Design review: a nanobody against a bacterial YgjP-like metallopeptidase

The surface that this nanobody covered on its target, a bacterial YgjP-like metallopeptidase domain-containing protein, was mostly helical, with some loops and a little strand. Leucine, valine and phenylalanine lay there among polar and positively charged side chains. All structures and outcomes here came from computational predictions assessed at the interface, not from measurements.

Target sequence: MILTIRPGTDKEKREAIVSAWYRQQLKIALPPLIEKWEAVMGVKVNRVFVQRMKTKWGSCHSSKHNIRINSELAQKPPACLEYVVVHELAHLLEPSHNKVFVSLMNQFMPQWRQLRDELNRIPLTHQEWKY

Starting nanobody: QVQLVESGGGLAKPGGSLRLSCVATGTISNRYTMGWYRQAPGKDRELVAEISSNGIPRYADSVKGRFTISRDDAKNAVYLQMSDLKSEDTAVYYCNIIGIPSGGTYRRAYEYWGQGTRVTVSS

Co-folded model of the target and the binder:
């Protein structure tokens, strides 16, 4: 009888622990950010989901007032997380990426282009985050 | 409903100055951005300047240093001081307002446009 230890099991457990830690960090950071920006922007979020996302930093279901935040933002500067929160909350006021959306971003977060550019230094995919 | 009334356009020589005014009438919240856009013949409408409810201005690169935007919230007015005018500034200038509704959740931002005021810069 030969006993074999699978090396990949320990690696997979370590990766799961790190991923869970990232999700937990965002779950701690997000409530105060969302509360702040709900008040500033005059909007109300129904549900917030934190998950790993392959191609997006966040998303908004504007009619249901649900937002998703990419768990990989835990690896970015806190200002980038705040930018994505404002971006998704702005979709509660303007669902499309148009001049109205840009005006809202300029009003609430004048530095948003700098933060977008920071996210694009190490993008999720070949396609850049444009707004 | 909100109505925007522009004034102050006209004819100027290169290097001259004009001051555009826009007054919003009707029911608006105090959380809104006012701005100026322009459209030359055969071209798309483009942002010239905007000023947020916090008083933070933004300018197109082509007018930075020559134009100054300001607002007077008591009058719901926005102004564009145009200095060192150039022939490429010739256009119809449109006042714009983008605001956030007061009261109630689940409401969209609103947008209104003025009728436009012509600015012509020629020798």
């Amino acid at each position: 009888m030969i006993l074999t230890i699978r090396p990949g099991t320990d690696k997979e457990k370590r990766e799961a622990i790190v991923s869970a830690w990232y999700r937990q960090q965002l779950k701690i950071a997000l409530p105060p950010l969302i509360e702040k920006w709900e008040a500033v922007m005059g909007v109300k979020v129904n549900r917030v989901f934190v998950q790993r996302m392959k191609t997006k930093w966040g998303s908004c279901h504007s009619s249901k007032h649900n937002i998703r935040i990419n768990s990989e933002l835990a690896q970015k500067p806190p200002a980038c997380l705040e930018y994505v929160v404002v971006h998704e909350l702005a979709h509660l006021l303007e669902p499309s990426h148009n001049k109205v959306f840009v005006s809202l971003m300029n009003q609430f977060m004048p530095q948003w282009r700098q933060l977008r550019d920071e996210l694009n230094r190490i993008p999720l995919t070949h396609q850049e985050w444009k707004y | 409903q909100v109505q925007l009334v522009e004034s102050g356009g006209g004819l100027a020589k290169p290097g001259g100055s004009l001051r555009l005014s826009c007054v919003a009438t009707g029911t608006i919240s105090n959380r809104y951005t006012m701005g100026w856009y322009r459209q030359a013949p055969g071209k798309d409408r483009e942002l010239v300047a905007e000023i947020s409810s916090n008083g933070i201005p933004r300018y197109a690169d082509s007018v930075k240093g020559r134009f100054t935007i300001s607002r007077d919230d008591a009058k719901n007015a926005v102004y564009l001081q145009m200095s060192d005018l150039k022939s490429e500034d010739t256009a119809v200038y449109y006042c714009n307002i983008i605001g956030i509704p007061s009261g109630g959740t689940y409401r969209r931002a609103y947008e209104y446009w003025g009728q436009g005021t012509r600015v012509t810069v020629s020798s």

Numbering runs sequentially along each chain, without an antibody scheme. At the start, the binder's CDR1 and CDR2 loops lay around target Asn106, Gln107 and Pro110, while CDR3 covered target Leu93, Lys99 and Leu104 and reached out to His65. A script chose the mutations, all in the binder, and applied each trial to the best design so far, called the template.

1. With Tyr106Phe, the binder was expected to bind about as tightly as the template, which was kept. Either ring at this CDR3 position rested against target His65, suggesting that the tyrosine hydroxyl added little.

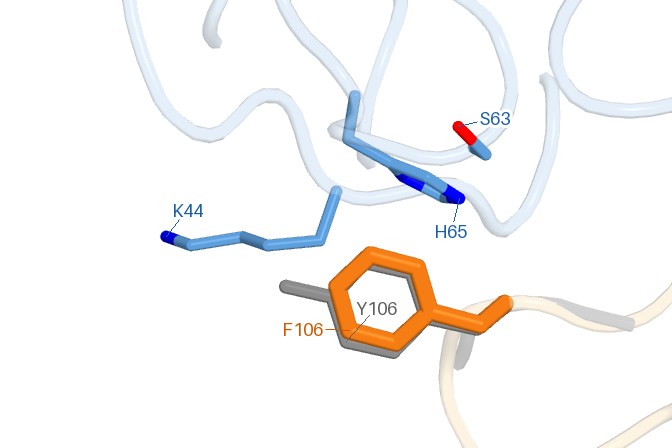
Tyr106Phe is shown with the old side chain in gray, the new one in orange, and target Lys44, Ser63 and His65 in blue. Only one of the repeated predictions is pictured each time, with dashes for its possible hydrogen bonds; the description keeps to bonds found in a majority of the models.

2. As for Asn96Trp + Tyr106Ser + Glu111Trp, the binder ended up binding far worse in the prediction and could not be placed reliably. In the template's CDR3, Glu111 formed a salt bridge with target Lys99, Asn96 grazed that lysine, and Tyr106 lay against target His65. Lost charge pairing, crowding by the tryptophans or the missing tyrosine ring could each have contributed.

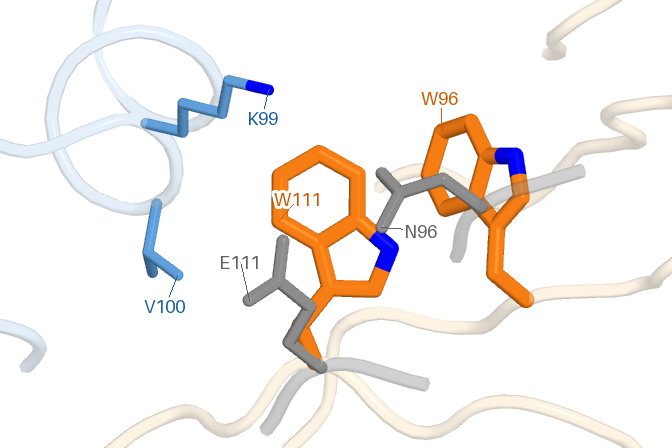
Glu111Trp and Asn96Trp are shown with target Lys99 and Val100.

3. In the presence of Thr33Phe + Tyr106Arg + Arg108Pro, predicted binding appeared greatly diminished, and no dependable complex emerged. The mutations removed the CDR1 hydroxyl that hydrogen-bonded to target Gln107, along with the CDR3 side chains that met target His65, Leu93 and Pro95. Proline may also have distorted the loop, but the effects could not be separated.

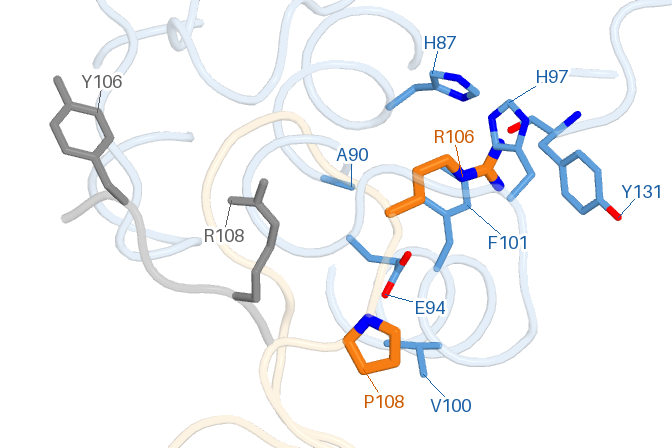
Tyr106Arg and Arg108Pro are overlaid on the template's pose, with target residues including His87, Glu94 and His97.

4. When Asn96Asp was engineered into the binder, the target was predicted to find it a looser partner. A marginal CDR3 contact with target Lys99 became a salt bridge, and binder Arg107 gained packing and a hydrogen bond at the backbone of target Gly42. However, binder Glu50 lost its hydrogen bond to target Asn106, and binder Thr105 left target Lys44. Those losses may have outweighed the new charge pair.

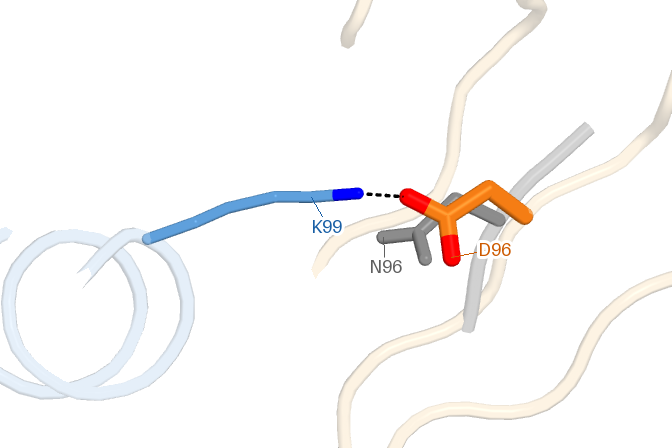
Asn96Asp is shown with target Lys99.

5. With Tyr32Val + Arg58Lys + Tyr106Leu, the binder was expected to bind less tightly. Like their predecessors, Val32 in CDR1 only brushed target Gln107, Lys58 in CDR2 met target Asn106 near the like-charged Arg113, and Leu106 leaned on target His65. Binder Arg31 and Glu50 even gained hydrogen bonds, to the target's Met41 backbone and Ser103 respectively. The contacts did not explain the decline.

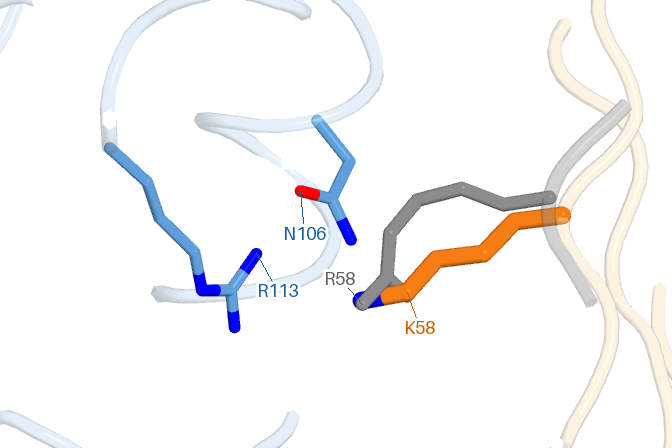
Arg58Lys is shown with target Asn106 and Arg113.

6. As for Arg108Gly, the binder ended up with worse computed binding. The CDR3 arginine had lain across target Leu93 and Pro95, whereas glycine scarcely reached target Leu92 and Leu93. Arginine's long hydrocarbon stem can cover nonpolar surface, and losing that cover, perhaps with added loop flexibility, was the likely cost.

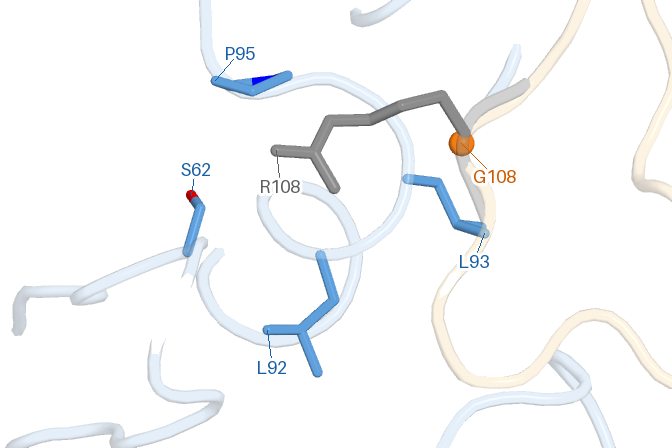
Arg108Gly is shown with target Ser62, Leu92, Leu93 and Pro95.

7. In the presence of Ser53Thr + Arg108Asp + Glu111Asp, modelled binding appeared sharply diminished, leaving the binder's position uncertain. Ser53 in CDR2 had hydrogen-bonded to target Gln107, and threonine added a methyl group there. The short aspartates may have been unable to cover target Leu93 and Pro95 or to reach target Lys99, though no single cause was isolated.

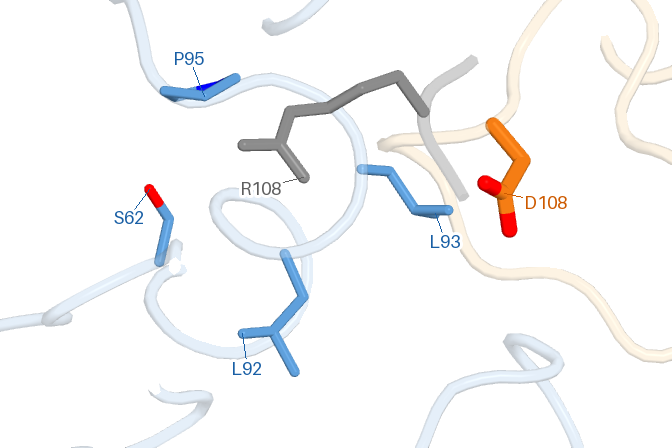
Arg108Asp is overlaid on the template's pose, with target Ser62, Leu92, Leu93 and Pro95.

8. When Thr33Phe + Arg108Pro + Glu111Gln was built in, the target was predicted to find the binder a much looser partner, with no trustworthy placement. Glutamine lacked the charge for the salt bridge to target Lys99, and the side chains that had met target Gln107, Leu93 and Pro95 were replaced as in trial 3. That repetition cast suspicion on Thr33Phe + Arg108Pro without singling out either.

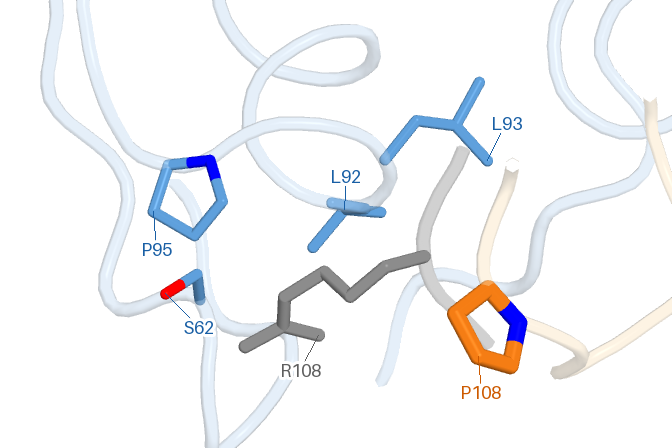
Arg108Pro is overlaid on the template's pose, with target Ser62, Leu92, Leu93 and Pro95.

9. With Ile98Pro, the binder was expected to bind far less tightly, and its new contacts could not be established. Ile98, early in CDR3, had made a hydrophobic contact with target Val100. Proline has less reach and no backbone amide hydrogen, so it may have disturbed both that contact and the base of the loop.

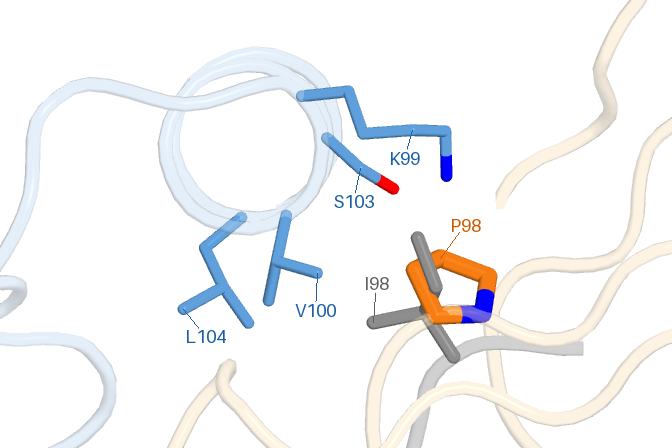
Ile98Pro is overlaid on the template's pose, with target Lys99, Val100, Ser103 and Leu104.

10. As for Glu50Asp + Arg58His + Ala109Ile, the binder ended up with far worse predicted binding and no settled orientation. Glu50 and Arg58 in CDR2 had both engaged target Asn106. Ala109 in CDR3 had nestled against target Leu93 and Leu104, with a backbone-to-backbone hydrogen bond to the former. Isoleucine may have been too large for so close an approach, although the CDR2 mutations could also have been responsible.

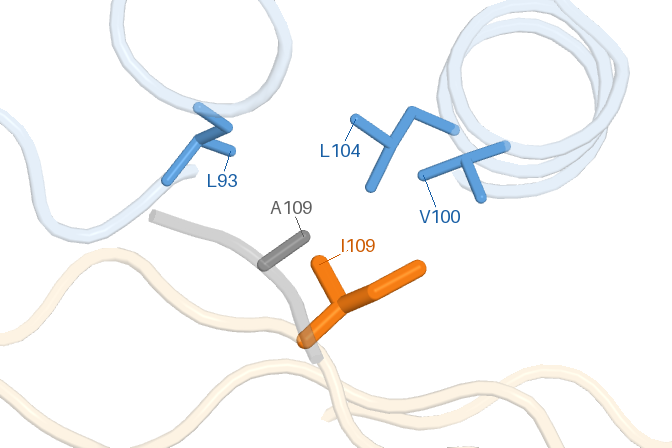
Ala109Ile is shown with target Leu93, Val100 and Leu104.

11. In the presence of Ile98Tyr + Ile100Leu + Arg108Tyr, computed binding appeared much diminished, and the complex was too uncertain to interpret. The original CDR3 residues had together covered target Leu93, Pro95, Val100, Leu104 and Phe108. Rigid aromatic rings may have fitted this nonpolar patch poorly, but neither tyrosine was tried alone.

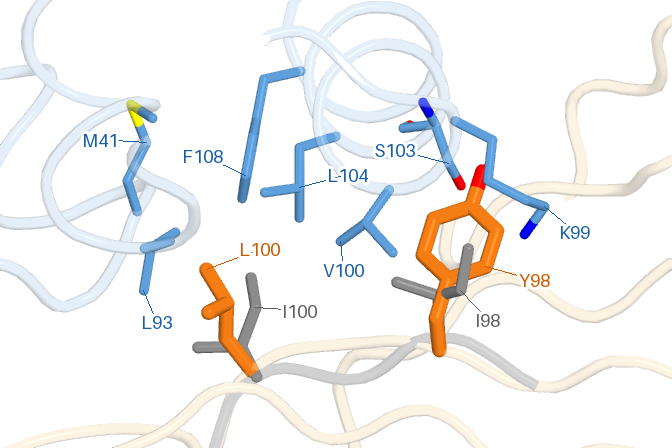
Ile100Leu and Ile98Tyr are overlaid on the template's pose, with target residues including Leu93, Val100, Leu104 and Phe108.

12. When Arg108Ile was introduced alone, the target was predicted to find the binder a far looser partner. No reliable arrangement replaced the arginine's contacts with target Leu93 and Pro95. Isoleucine fared worse than glycine had, so hydrophobicity was apparently not enough, and branching next to the backbone may have clashed where a slender chain fitted.

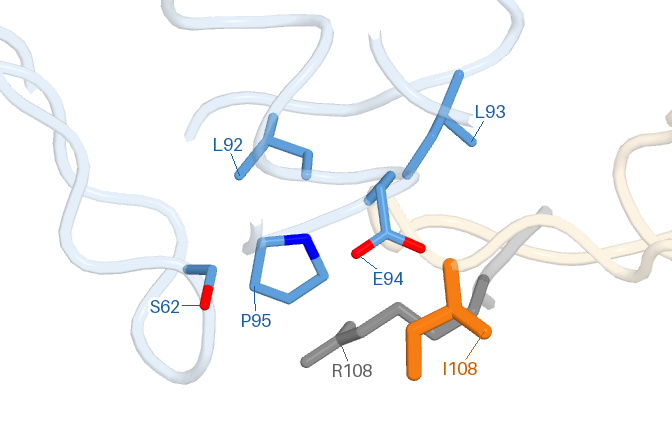
Arg108Ile is overlaid on the template's pose, with target residues including Leu93, Glu94 and Pro95.

13. With Tyr32Thr + Asn96Asp + Ile100Leu, the binder was expected to bind about as tightly as before, and the starting design remained the template. Thr32 made no consistent contact where tyrosine had skimmed target Gln107. Asp96 again paired with target Lys99, while Leu100 kept target Leu93 and Phe108 but lost Leu104. The contacts did not reveal why the penalty of trial 4 disappeared.

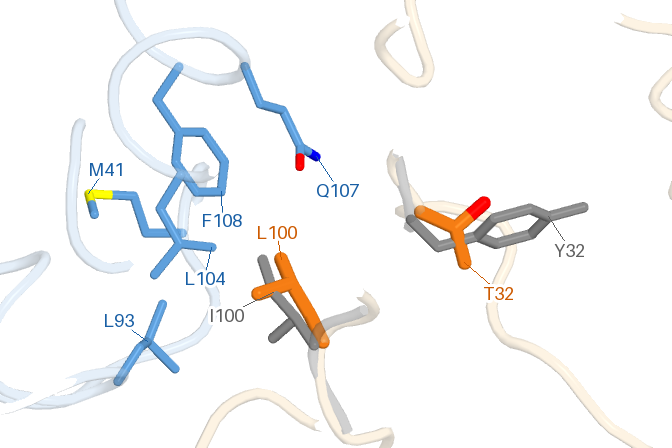
Ile100Leu and Tyr32Thr are shown with target Met41, Leu93, Leu104, Gln107 and Phe108.

14. As for Arg31Gln + Ser52Asp + Ile56Leu, the binder ended up binding better in the prediction, and all three mutations entered the template. Gln31 in CDR1 kept the hydrogen bond to the backbone of target Val40, and Asp52 and Leu56 in CDR2 stayed against target Gln107 and Pro110 respectively. These unchanged partners left the gain unexplained, although a more negative binder might have suited a site bearing lysines and an arginine.

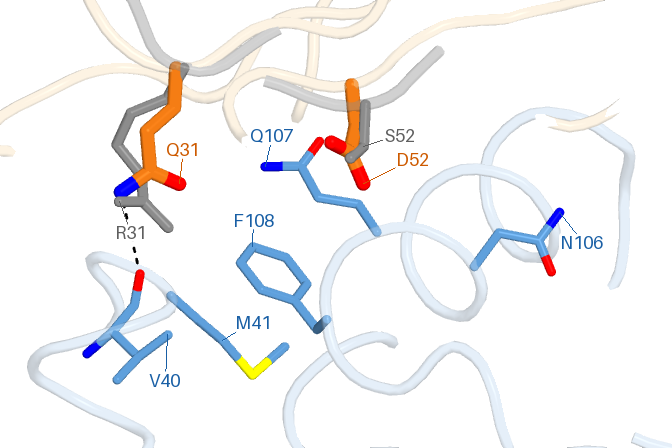
Arg31Gln and Ser52Asp are shown with target Val40, Met41, Asn106, Gln107 and Phe108.

15. In the presence of Asp52Ser, predicted binding appeared diminished relative to the new template, so Asp52 stayed. This reversal isolated a contribution from the aspartate, without settling the roles of binder Gln31 and Leu56. Serine and aspartate both sat against target Gln107, so the difference may have lain in charge or closeness of fit.

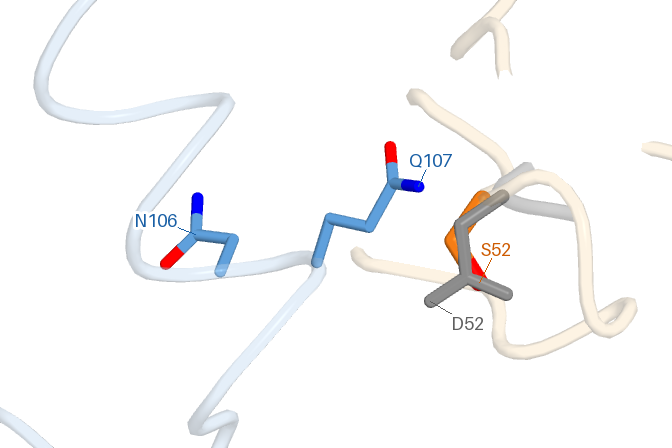
Asp52Ser is shown with target Asn106 and Gln107.

16. When Thr33Ile was engineered into the binder, the target was predicted to find it a tighter partner, and the mutation joined the template. This CDR1 position traded a hydrogen bond to target Gln107 for packing against target Ser103, Leu104 and Gln107. New hydrogen bonds linked binder Glu50 to target Ser103 and the binder's Ser53 backbone to target Gln107, while binder Ile100 exchanged target Leu93 for Gln107. Isoleucine, branched like threonine but larger and nonpolar, probably filled the space better. The phenylalanine of trials 3 and 8 may have overfilled it, but was never tried alone.

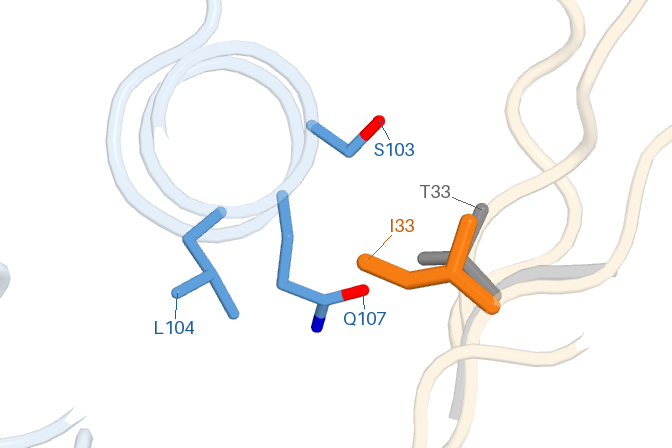
Thr33Ile is shown with target Ser103, Leu104 and Gln107.

17. With Ser53Arg + Leu56Val + Thr105Asn, the binder was expected to bind far less tightly, and no credible complex was obtained. Ser53 had held target Gln107 through both backbone and side chain, Leu56 had covered target Pro110, and Thr105 in CDR3 had only fleeting contact with target Gly42. Replacing the small, closely engaged serine with arginine was a plausible but unproven cause.

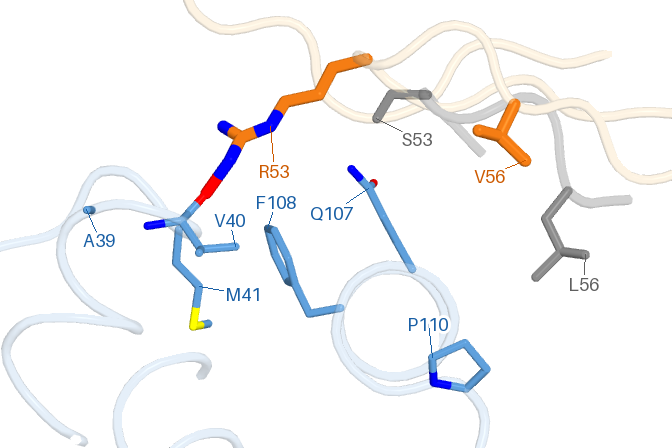
Ser53Arg and Leu56Val are shown with target residues including Val40, Gln107, Phe108 and Pro110.

18. As for Ser53Tyr + Ala109Gly + Glu111Pro, the binder ended up with far worse modelled binding and no well-defined position. The mutations removed the serine hydroxyl bonded to target Gln107, the methyl group against target Leu93 and Leu104, and the glutamate that paired with target Lys99 and touched Val100. Any of these losses, or an altered CDR3 backbone, could have accounted for the result.

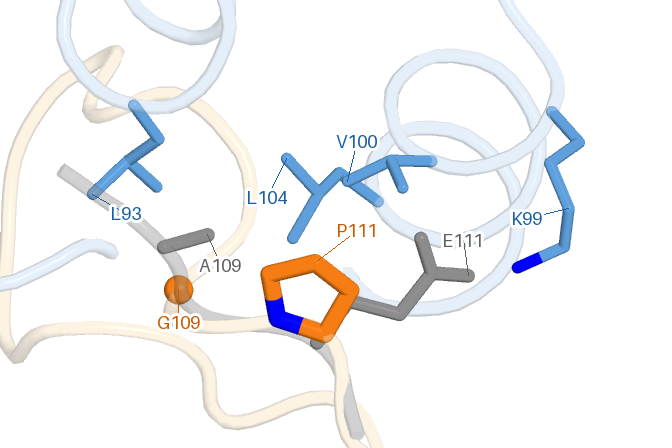
Ala109Gly and Glu111Pro are overlaid on the template's pose, with target Leu93, Lys99, Val100 and Leu104.

The best design overall came from trial 16 and carried Arg31Gln + Thr33Ile + Ser52Asp + Ile56Leu. It was predicted to bind far better than the starting nanobody, and its interface was modelled with confidence.

Final nanobody: QVQLVESGGGLAKPGGSLRLSCVATGTISNQYIMGWYRQAPGKDRELVAEIDSNGLPRYADSVKGRFTISRDDAKNAVYLQMSDLKSEDTAVYYCNIIGIPSGGTYRRAYEYWGQGTRVTVSS

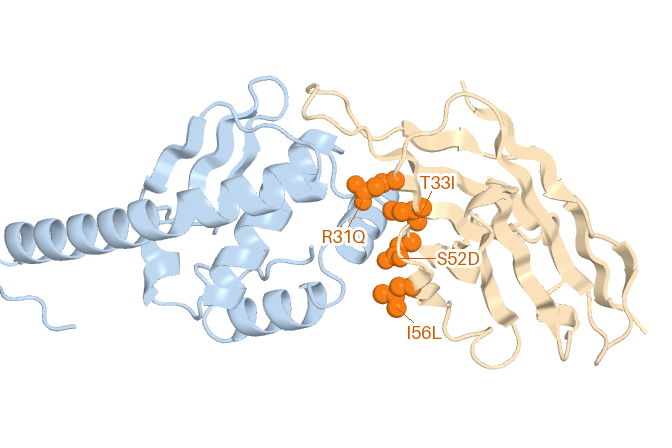
The whole final complex is shown with the target in pale blue, the binder in pale orange, and the side chains that differ from the start as orange spheres.

Around target Gln107, the predictions favored a binder with a medium-sized aliphatic residue at position 33 and an aspartate at 52, each supported by a single mutation. Binder Ser53 supplied a small hydrogen-bonding side chain beside them, Leu56 covered target Pro110, and binder Glu50 bonded to target Ser103 and Asn106, though these positions were varied only in combinations.

Over the target's nonpolar patch of Leu93, Pro95, Val100, Leu104 and Phe108, the predictions favored the binder's original CDR3: aliphatic side chains at 98 and 100, a long, flexible arginine at 108, and probably a small alanine at 109. Keeping binder Glu111 opposite target Lys99 also appeared preferable, again on evidence from combinations, and either tyrosine or phenylalanine served at binder position 106.

The predictions disfavored proline at binder position 98, glycine or isoleucine at 108, and Asn96Asp on its own, despite its extra salt bridge. More tentatively, they argued against bulky replacements at binder positions 33, 53, 98 and 109.